# Fitting a minibinder to a YqcC-like protein

The surface this binder covers is a largely hydrophobic patch, bordered by two loops and several acidic side chains. It belongs to a YqcC-like domain-containing protein from Gammaproteobacteria.

Target sequence: MNQTFSGHHTLADLLIALQISLQDSGLWECEQPNHEALQSQQPFCIDTMSFEQWLRYVMIEKFKDLLQSGSALPNRCHISPMAEEAFKGDDSVDLSRIIECLDQIDQHLSGQ

Starting binder, 66 residues: DFFNFFLLPMIFFMLKKDKKKARKILEKRGYTDVDWDKLFEVYELYENGKISNEEFYEKVKEIFEQ

In silico complex, binder last:
Amino acid sequence: MNQTFSGHHTLADLLIALQISLQDSGLWECEQPNHEALQSQQPFCIDTMSFEQWLRYVMIEKFKDLLQSGSALPNRCHISPMAEEAFKGDDSVDLSRIIECLDQIDQHLSGQ
Amino acid sequence: DFFNFFLLPMIFFMLKKDKKKARKILEKRGYTDVDWDKLFEVYELYENGKISNEEFYEKVKEIFEQ
Repeated sequence: MNQTFSGHHTLADLLIALQISLQDSGLWECEQPNHEALQSQQPFCIDTMSFEQWLRYVMIEKFKDLLQSGSALPNRCHISPMAEEAFKGDDSVDLSRIIECLDQIDQHLSGQ
Repeated sequence: DFFNFFLLPMIFFMLKKDKKKARKILEKRGYTDVDWDKLFEVYELYENGKISNEEFYEKVKEIFEQ
């Protein structure tokens, strides 16, 4: 059974791996969403930016905030299906690694 | 709120892309007691501008927390 520090440490490692996979695929170098998009109250800005922008500037930042504050981690996470659908039909290199990292994050959080 | 941050974006994104696939994925993830007809109705109301963001949140949350 995972303890709070072990679970946070694992998530931190998975976020690093996710960033590296996004960098290797060229998706990390996306433009910061404009100020208005970041202040959207619509479903967590998912409708106002690209999926890779949402990953970098919304999801990853939220997880970093939780880790830095020592807050409880969510016990439900389903980001991998979002990524599969968002990148569907895209022939970019290394999308499989991105999906694998997101699956690991989903499984880690959902197994807690 | 974890529902608003992690479940609602996935529900919205998947419904926008493919409602049938969204249902299959969520059922595989254990969401088998969902009133899908109601969910699709609520989604259509939201997409047509008939309900606010806040109303959409609340109705979807009710559907998944029944």

The binder's first helix lies across target Phe44, Trp54 and Met82, while its second reaches target His78, Pro81 and Asp106. All structures and binding changes here come from a computer model's assessment of each variant, and none is measured. Each mutant makes replacements in the best binder so far, called the reference, and is compared with it.

## 1. Phe3Arg + Ile25Phe + Arg29Lys + Tyr31Ser

Binder Phe3 grazes target Arg76, and binder Ile25 rests on target Pro81. Binder Arg29 and Tyr31 hydrogen-bond to target His78, the arginine also pairing with target Asp106. Which way does predicted binding move?

Sharply downward, so the starting design remains the reference. No reliable bound arrangement emerges. The shorter lysine and serine may fail to hold target His78, though the other replacements could contribute.

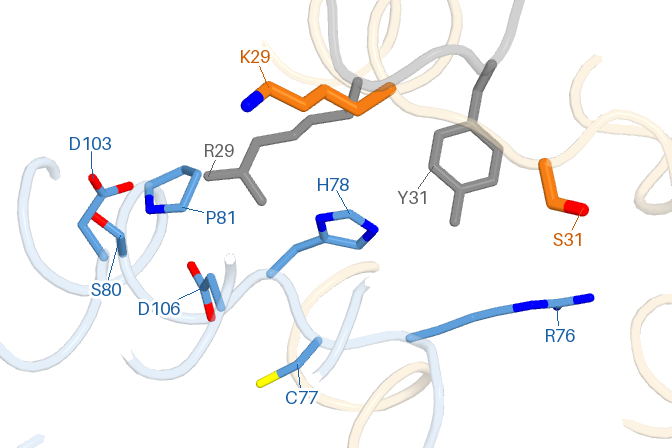
Arg29Lys + Tyr31Ser near target His78, Pro81 and Asp106, with old side chains gray, new ones orange and target residues blue. These views use one predicted model apiece and draw its polar contacts as dashes; some don't hold up in repeat predictions, and the text doesn't count them.

## 2. Phe3Pro + Met10Phe

Binder Phe3, in the opening loop, brushes target Arg76, and binder Met10, in helix 1, lies against target His78 and Met82. Is this pair enhancing, neutral or detrimental?

Enhancing, by prediction, and it becomes the reference. Binder Phe10 keeps methionine's partners and adds target Pro81, while binder Pro3 makes no lasting contact. The broad ring plausibly covers the patch better, although the proline's share cannot be separated.

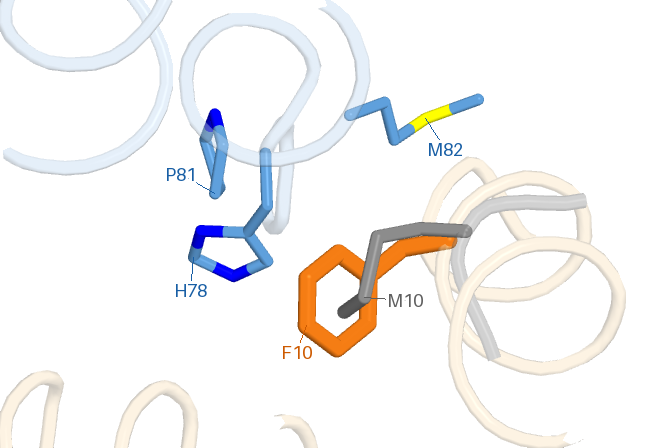
Met10Phe beside target His78, Pro81 and Met82.

## 3. Leu7Lys + Asn53Phe

Binder Leu7 leans on target Arg76, and their backbones share a hydrogen bond. Binder Asn53, in helix 4, just reaches target Phe44. Is there any binding benefit?

None. The pair is a large predicted liability, with no dependable pose. Lysine may be repelled by target Arg76, and phenylalanine may crowd the opposite loop.

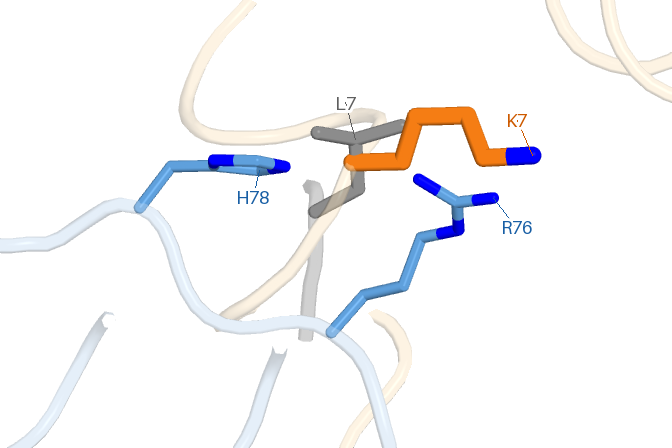
Leu7Lys beside target Arg76 and His78.

## 4. Arg29Glu + Asn53Glu

From helix 2, binder Arg29 hydrogen-bonds to target His78 and forms salt bridges with target Asp103 and Asp106. Binder Asn53 skims target Phe44. In what direction, if any, does binding change?

Downward: predicted binding deteriorates. Binder Glu29 merely touches target His78, and binder Tyr31 moves its hydrogen bond to target Arg76. Binder Glu53 makes only glancing contacts. Placing a negative charge near the target's aspartates is the likely cost.

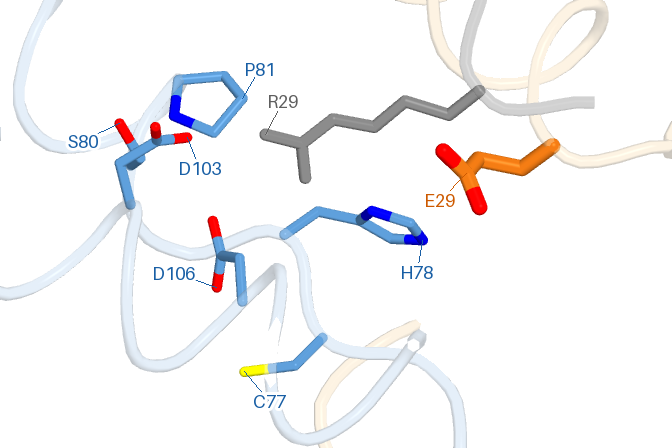
Arg29Glu near target His78, Asp103 and Asp106.

## 5. Asp1Ser + Phe12Leu + Lys16Gln + Glu54Lys

Binder Phe12 covers target Phe44, Ile46 and Asp47, and binder Lys16 forms a salt bridge with that aspartate. Binder Asp1 and Glu54 have no regular target partner. Where does predicted binding go?

Far downward, and the binder cannot be placed with confidence. Losing both the ring and the charge pair probably loosens this side of helix 1.

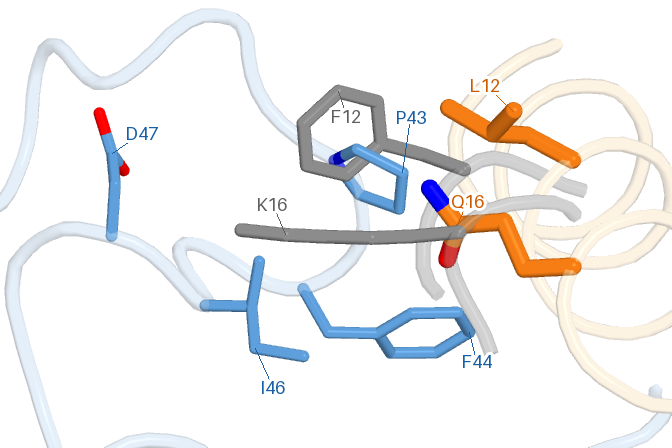
Phe12Leu + Lys16Gln near target Phe44, Ile46 and Asp47.

## 6. Leu8Ile + Phe13Tyr + Ile25Val

Binder Leu8 touches target Phe44, binder Phe13 sits among target Ile46, Met82, Glu85 and Ala86, and binder Ile25 meets target Pro81. Do these conservative replacements help, hurt or leave affinity alone?

They hurt predicted affinity. Binder Tyr13 and Val25 keep the same partners, while binder Ile8 shifts to target Pro43. Elsewhere, binder Phe12 loses target Ile46 and binder Arg29 loses its bridge to target Asp103, suggesting that small shape changes disturb the wider fit.

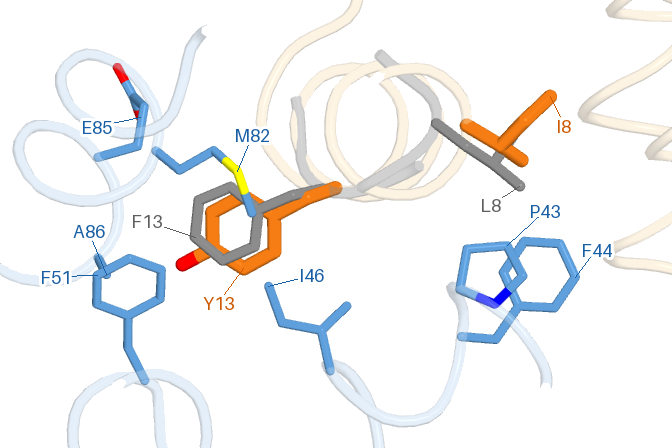
Phe13Tyr + Leu8Ile with target Pro43, Phe44, Ile46, Met82 and Glu85.

## 7. Leu7Glu + Phe56Lys

Binder Leu7 lies along target Arg76, and binder Phe56, in helix 4, presses on target Phe44. Does binding gain from charges here?

No, it is predicted to suffer badly, and the pose becomes uncertain. Glutamate might seem a good partner for arginine, but the hydrophobic packing surrendered at these positions probably matters more.

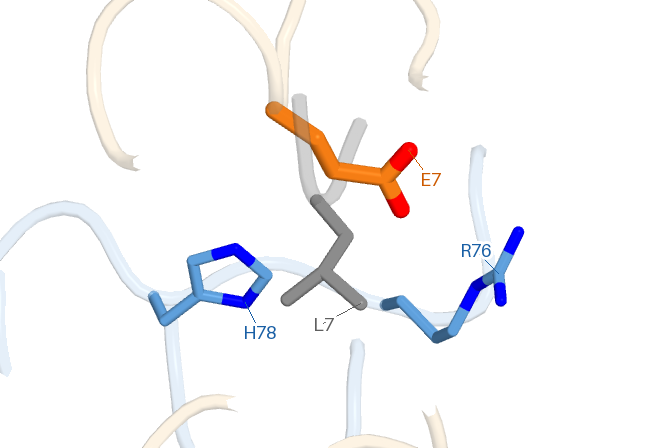
Leu7Glu beside target Arg76 and His78.

## 8. Phe10Tyr + Phe13Asp

Binder Phe10 contacts target His78, Pro81 and Met82, while binder Phe13 contacts target Ile46, Met82, Glu85 and Ala86. Does binding rise, fall or hold?

It falls steeply in the prediction, with no convincing complex. Aspartate would bury a charge near target Glu85, and tyrosine adds a hydroxyl to a mostly nonpolar contact. Either could be costly.

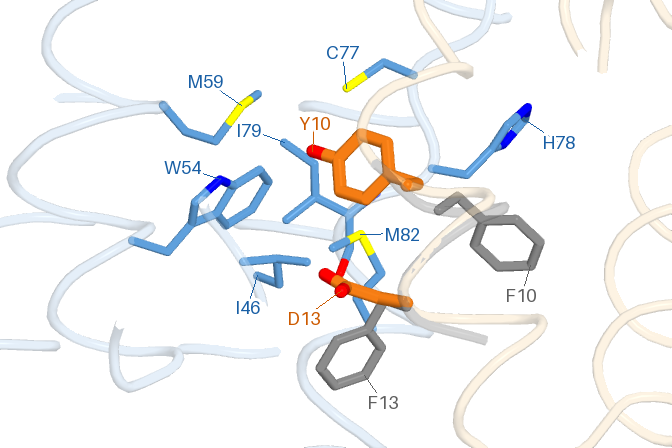
Phe13Asp + Phe10Tyr, laid onto the reference pose, near target Ile46, Trp54, His78 and Met82.

## 9. Pro9Ala + Phe10Ile + Phe13Pro + Glu65Pro

Binder Pro9 touches target Trp54 and joins binder Phe10 and Phe13 around target Met82. Binder Glu65 has no stable target contact. Which way does predicted binding move?

Strongly downward, leaving no trustworthy pose. Both rings disappear, and the new prolines, which lack a backbone hydrogen-bond donor, may distort helices 1 and 4.

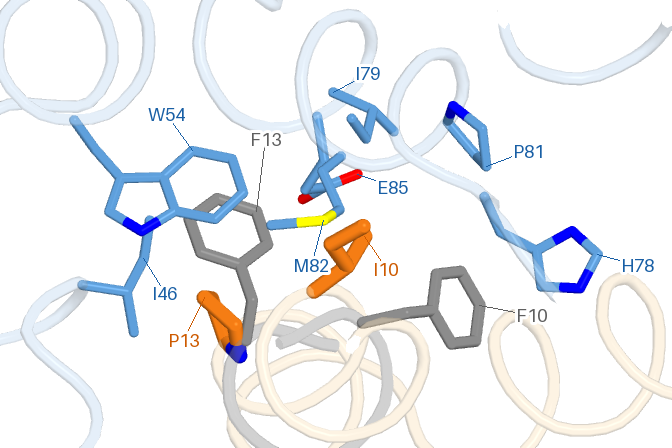
Phe13Pro + Phe10Ile, overlaid on the reference pose, near target Ile46, His78, Met82 and Glu85.

## 10. Lys17Ser + Leu26Thr + Glu54Gln

Binder Lys17 rests on target Glu85 and binder Leu26 on target His78, while binder Glu54 makes no persistent contact. Is the effect favorable, neutral or detrimental?

Detrimental to predicted affinity. Binder Ser17 gains a hydrogen bond to target Glu85, but binder Met14 loses its contact there, and binder Thr26 and Gln54 have no steady partners. The new bond apparently fails to repay the lost packing and positive charge.

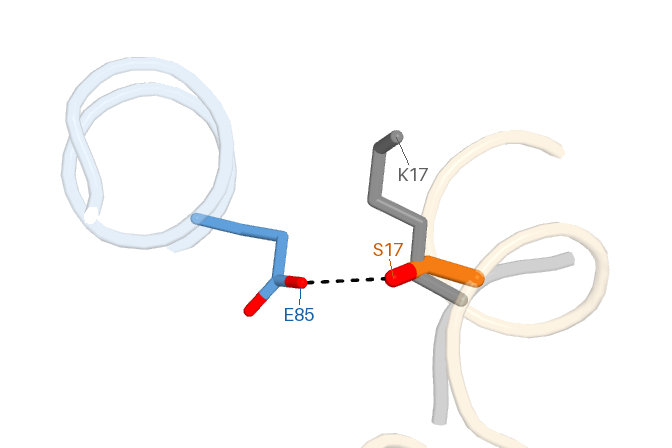
Lys17Ser beside target Glu85.

## 11. Asp1Ser + Phe2Ser + Pro9Gln + Tyr57Val

Binder Pro9 sits against target Trp54 and Met82. In the reference, binder Asp1, Phe2 and Tyr57 have no consistent target contacts. Any benefit from replacing them all?

Yes, a predicted benefit, and this mutant becomes the reference. Binder Gln9 hydrogen-bonds to target Trp54 and to the backbone of target Pro43 and Ile46. Binder Val57 meets target Pro43, binder Ser2 grazes target Arg76, and binder Ser1 stays free. Glutamine's amide likely satisfies polar groups that proline cannot, though it is not tested alone.

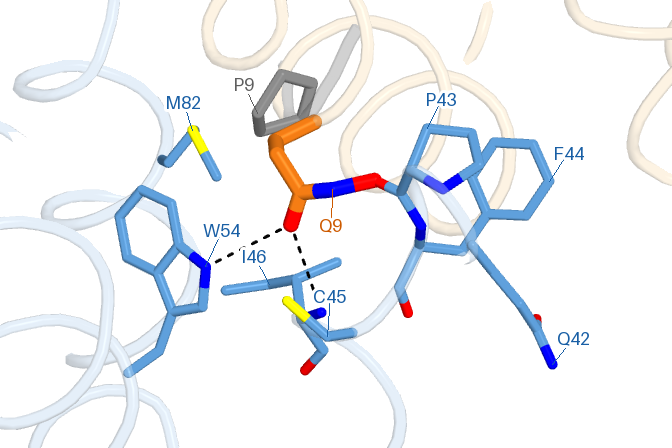
Pro9Gln among target Pro43, Ile46, Trp54 and Met82.

## 12. Phe12Leu + Ile25Val + Tyr31Phe + Asn53Arg

Binder Phe12 spans target Phe44, Ile46 and Asp47, and binder Tyr31 hydrogen-bonds to target His78. Binder Ile25 and Asn53 touch target Pro81 and Gln42, respectively. What is the direction of any change?

Downward: modelled binding deteriorates greatly, and the placement is unreliable. Removing the tyrosine hydroxyl rules out its hydrogen bond, and leucine may cover too little surface, but no single cause is isolated.

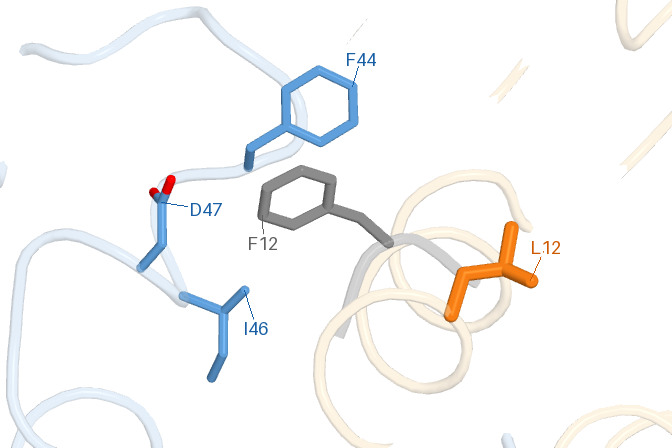
Phe12Leu, superimposed on the reference pose, with target Phe44, Ile46 and Asp47.

## 13. Lys16Leu + Asn53Tyr

Binder Lys16 now only brushes target Asp47, and binder Asn53 lies against target Gln42. Where does predicted binding head?

Far downward, with no well-defined complex. Such modest contacts do not readily explain so large a drop. Lysine may offer longer-range attraction, or tyrosine may be too bulky beside the target loop.

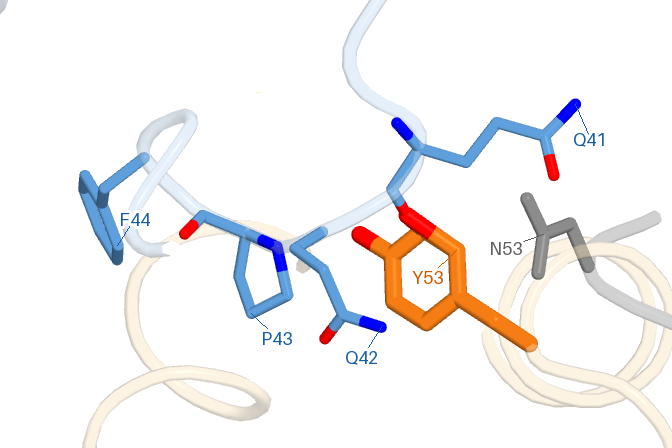
Asn53Tyr near target Gln41, Gln42, Pro43 and Phe44.

## 14. Phe12Leu + Arg29Trp

Binder Phe12 covers target Phe44, Ile46 and Asp47, while binder Arg29 engages target His78, Pro81 and Asp106. Is this pair enhancing, neutral or detrimental?

Severely detrimental in the model, which finds no secure pose. Tryptophan cannot reproduce arginine's salt bridge. Phe12Leu is also suspect, having appeared in mutants 5 and 12, though never alone.

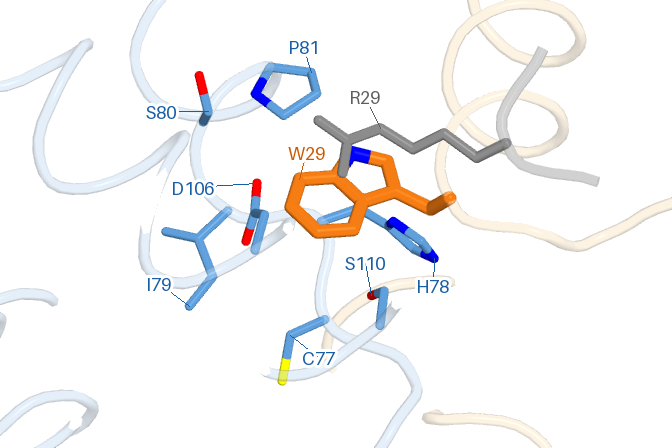
Arg29Trp, laid onto the reference pose, near target His78, Pro81 and Asp106.

## 15. Met14Phe + Leu26Phe + Lys38Glu

Binder Met14 touches target Glu85, and binder Leu26 touches target His78. Binder Lys38, in helix 3, has no steady target partner. Does binding benefit?

Yes, by prediction, and these replacements join the reference. Binder Phe14 reaches target Pro81 and Met82 as well as Glu85, whereas binder Phe26 and Glu38 make no lasting target contact. Binder Phe64 gains a backbone hydrogen bond to target Arg76, and binder Ile25 leaves target Pro81. Broader aromatic coverage from helix 1 is a plausible reason, though the other replacements may act through the fold.

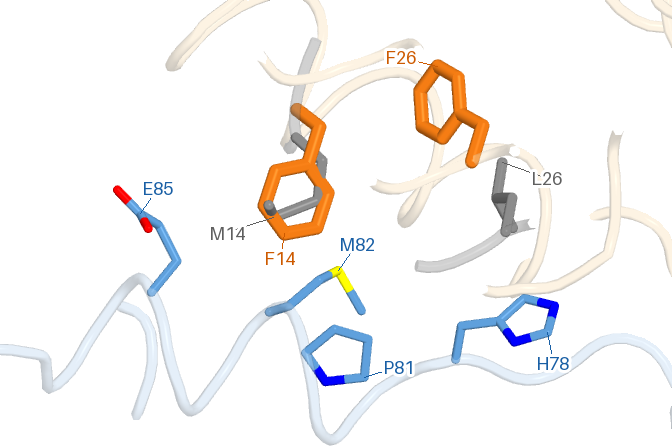
Met14Phe + Leu26Phe with target His78, Pro81, Met82 and Glu85.

## 16. Phe13Ile + Arg29His

Binder Phe13 lies on target Ile46, Met82 and Glu85. Binder Arg29 hydrogen-bonds to target His78 and pairs with target Asp106. Does binding improve, deteriorate or stay level?

It is predicted to deteriorate sharply. Binder Ile13 no longer reaches target Glu85, and binder His29 touches target His78 and Pro81 without the hydrogen bond or salt bridge. Both side chains seem too short for their sites.

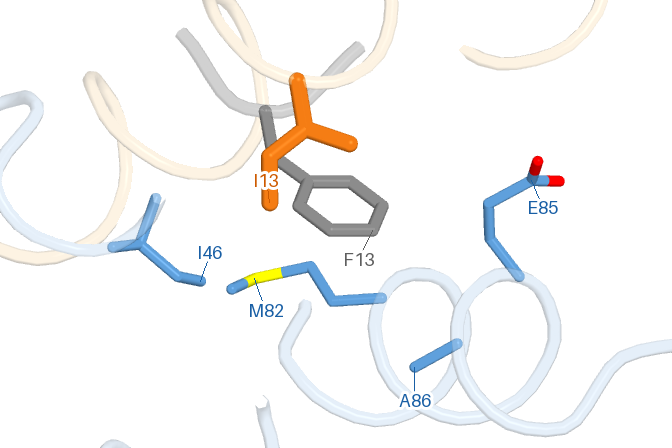
Phe13Ile among target Ile46, Met82, Glu85 and Ala86.

## 17. Leu7Val + Phe10Leu

Binder Leu7 rests on target Arg76, and binder Phe10 on target His78, Pro81 and Met82. Which way does predicted binding move with smaller hydrophobic residues?

Steeply downward. Binder Val7 keeps its partner, but binder Leu10 loses target Pro81. Nearby, binder Arg29 and Tyr31 lose packing against target Pro81 and His78, respectively, so the ring may also help seat its neighbors.

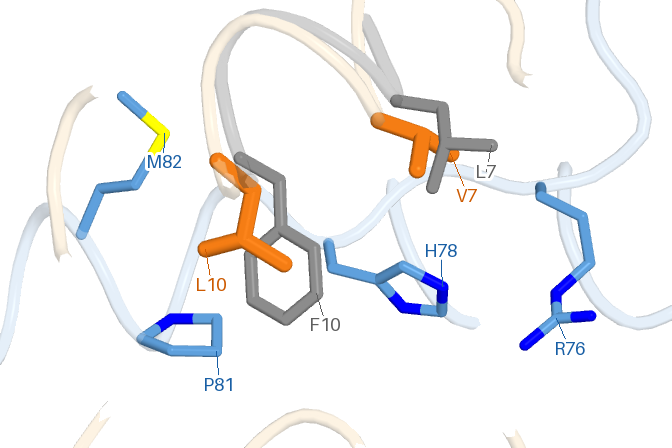
Phe10Leu + Leu7Val near target Arg76, His78, Pro81 and Met82.

## 18. Phe12Tyr + Asp18Gly

Binder Phe12 contacts target Phe44, Ile46 and Asp47. Binder Asp18, in the loop after helix 1, has no regular target contact. Is the effect enhancing, neutral or detrimental?

Enhancing for predicted affinity, making this the new reference. Binder Tyr12 keeps target Phe44 and Asp47 but loses Ile46, and binder Gly18 stays unengaged. Target Arg76 gains packing from binder Tyr31 and a salt bridge with binder Glu65. The local contacts do not explain the gain; glycine may ease the turn, or the hydroxyl may suit this polar edge.

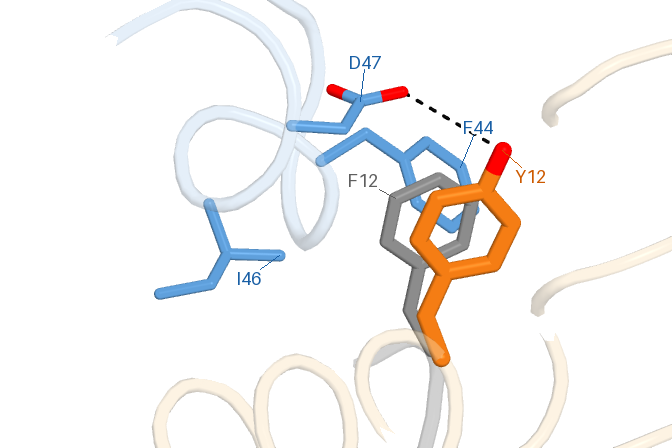
Phe12Tyr beside target Phe44, Ile46 and Asp47.

## What does this target want from a binder?

Mutant 18 is the best overall, with a confidently modelled interface and far better predicted binding than the start. It combines the replacements of mutants 2, 11, 15 and 18.

Final binder: SSPNFFLLQFIYFFLKKGKKKARKIFEKRGYTDVDWDELFEVYELYENGKISNEEFVEKVKEIFEQ

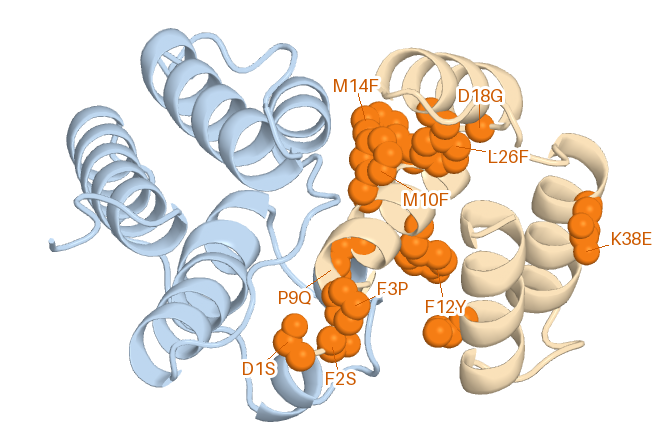
The final complex, with the target pale blue, the binder pale orange and side chains that differ from the start as orange spheres.

The predictions favor an aromatic face on helix 1. Binder Phe10, Phe13 and Phe14 surround target Met82, while binder Phe5 and Phe6, never varied, cover the region around target Lys62. Binder position 12 suits phenylalanine or tyrosine against target Phe44, and binder position 9 suits a glutamine that hydrogen-bonds to target Trp54 and nearby backbone.

At the edges, they favor binder Arg29 and Tyr31 holding target His78, with the arginine also reaching target Asp106. They also favor keeping binder Leu7 on target Arg76, lysines near target Asp47 and Glu85, and binder Asn53 and Phe56 beside target Phe44.

Because replacements always come in groups, each preference is an inference. On that evidence, the predictions argue against trading the rings at binder positions 10, 12 and 13 for smaller side chains, adding hydroxyls at 10 or 13, putting charges at 7, 13 or 56, enlarging position 53, or giving up the arginine at 29.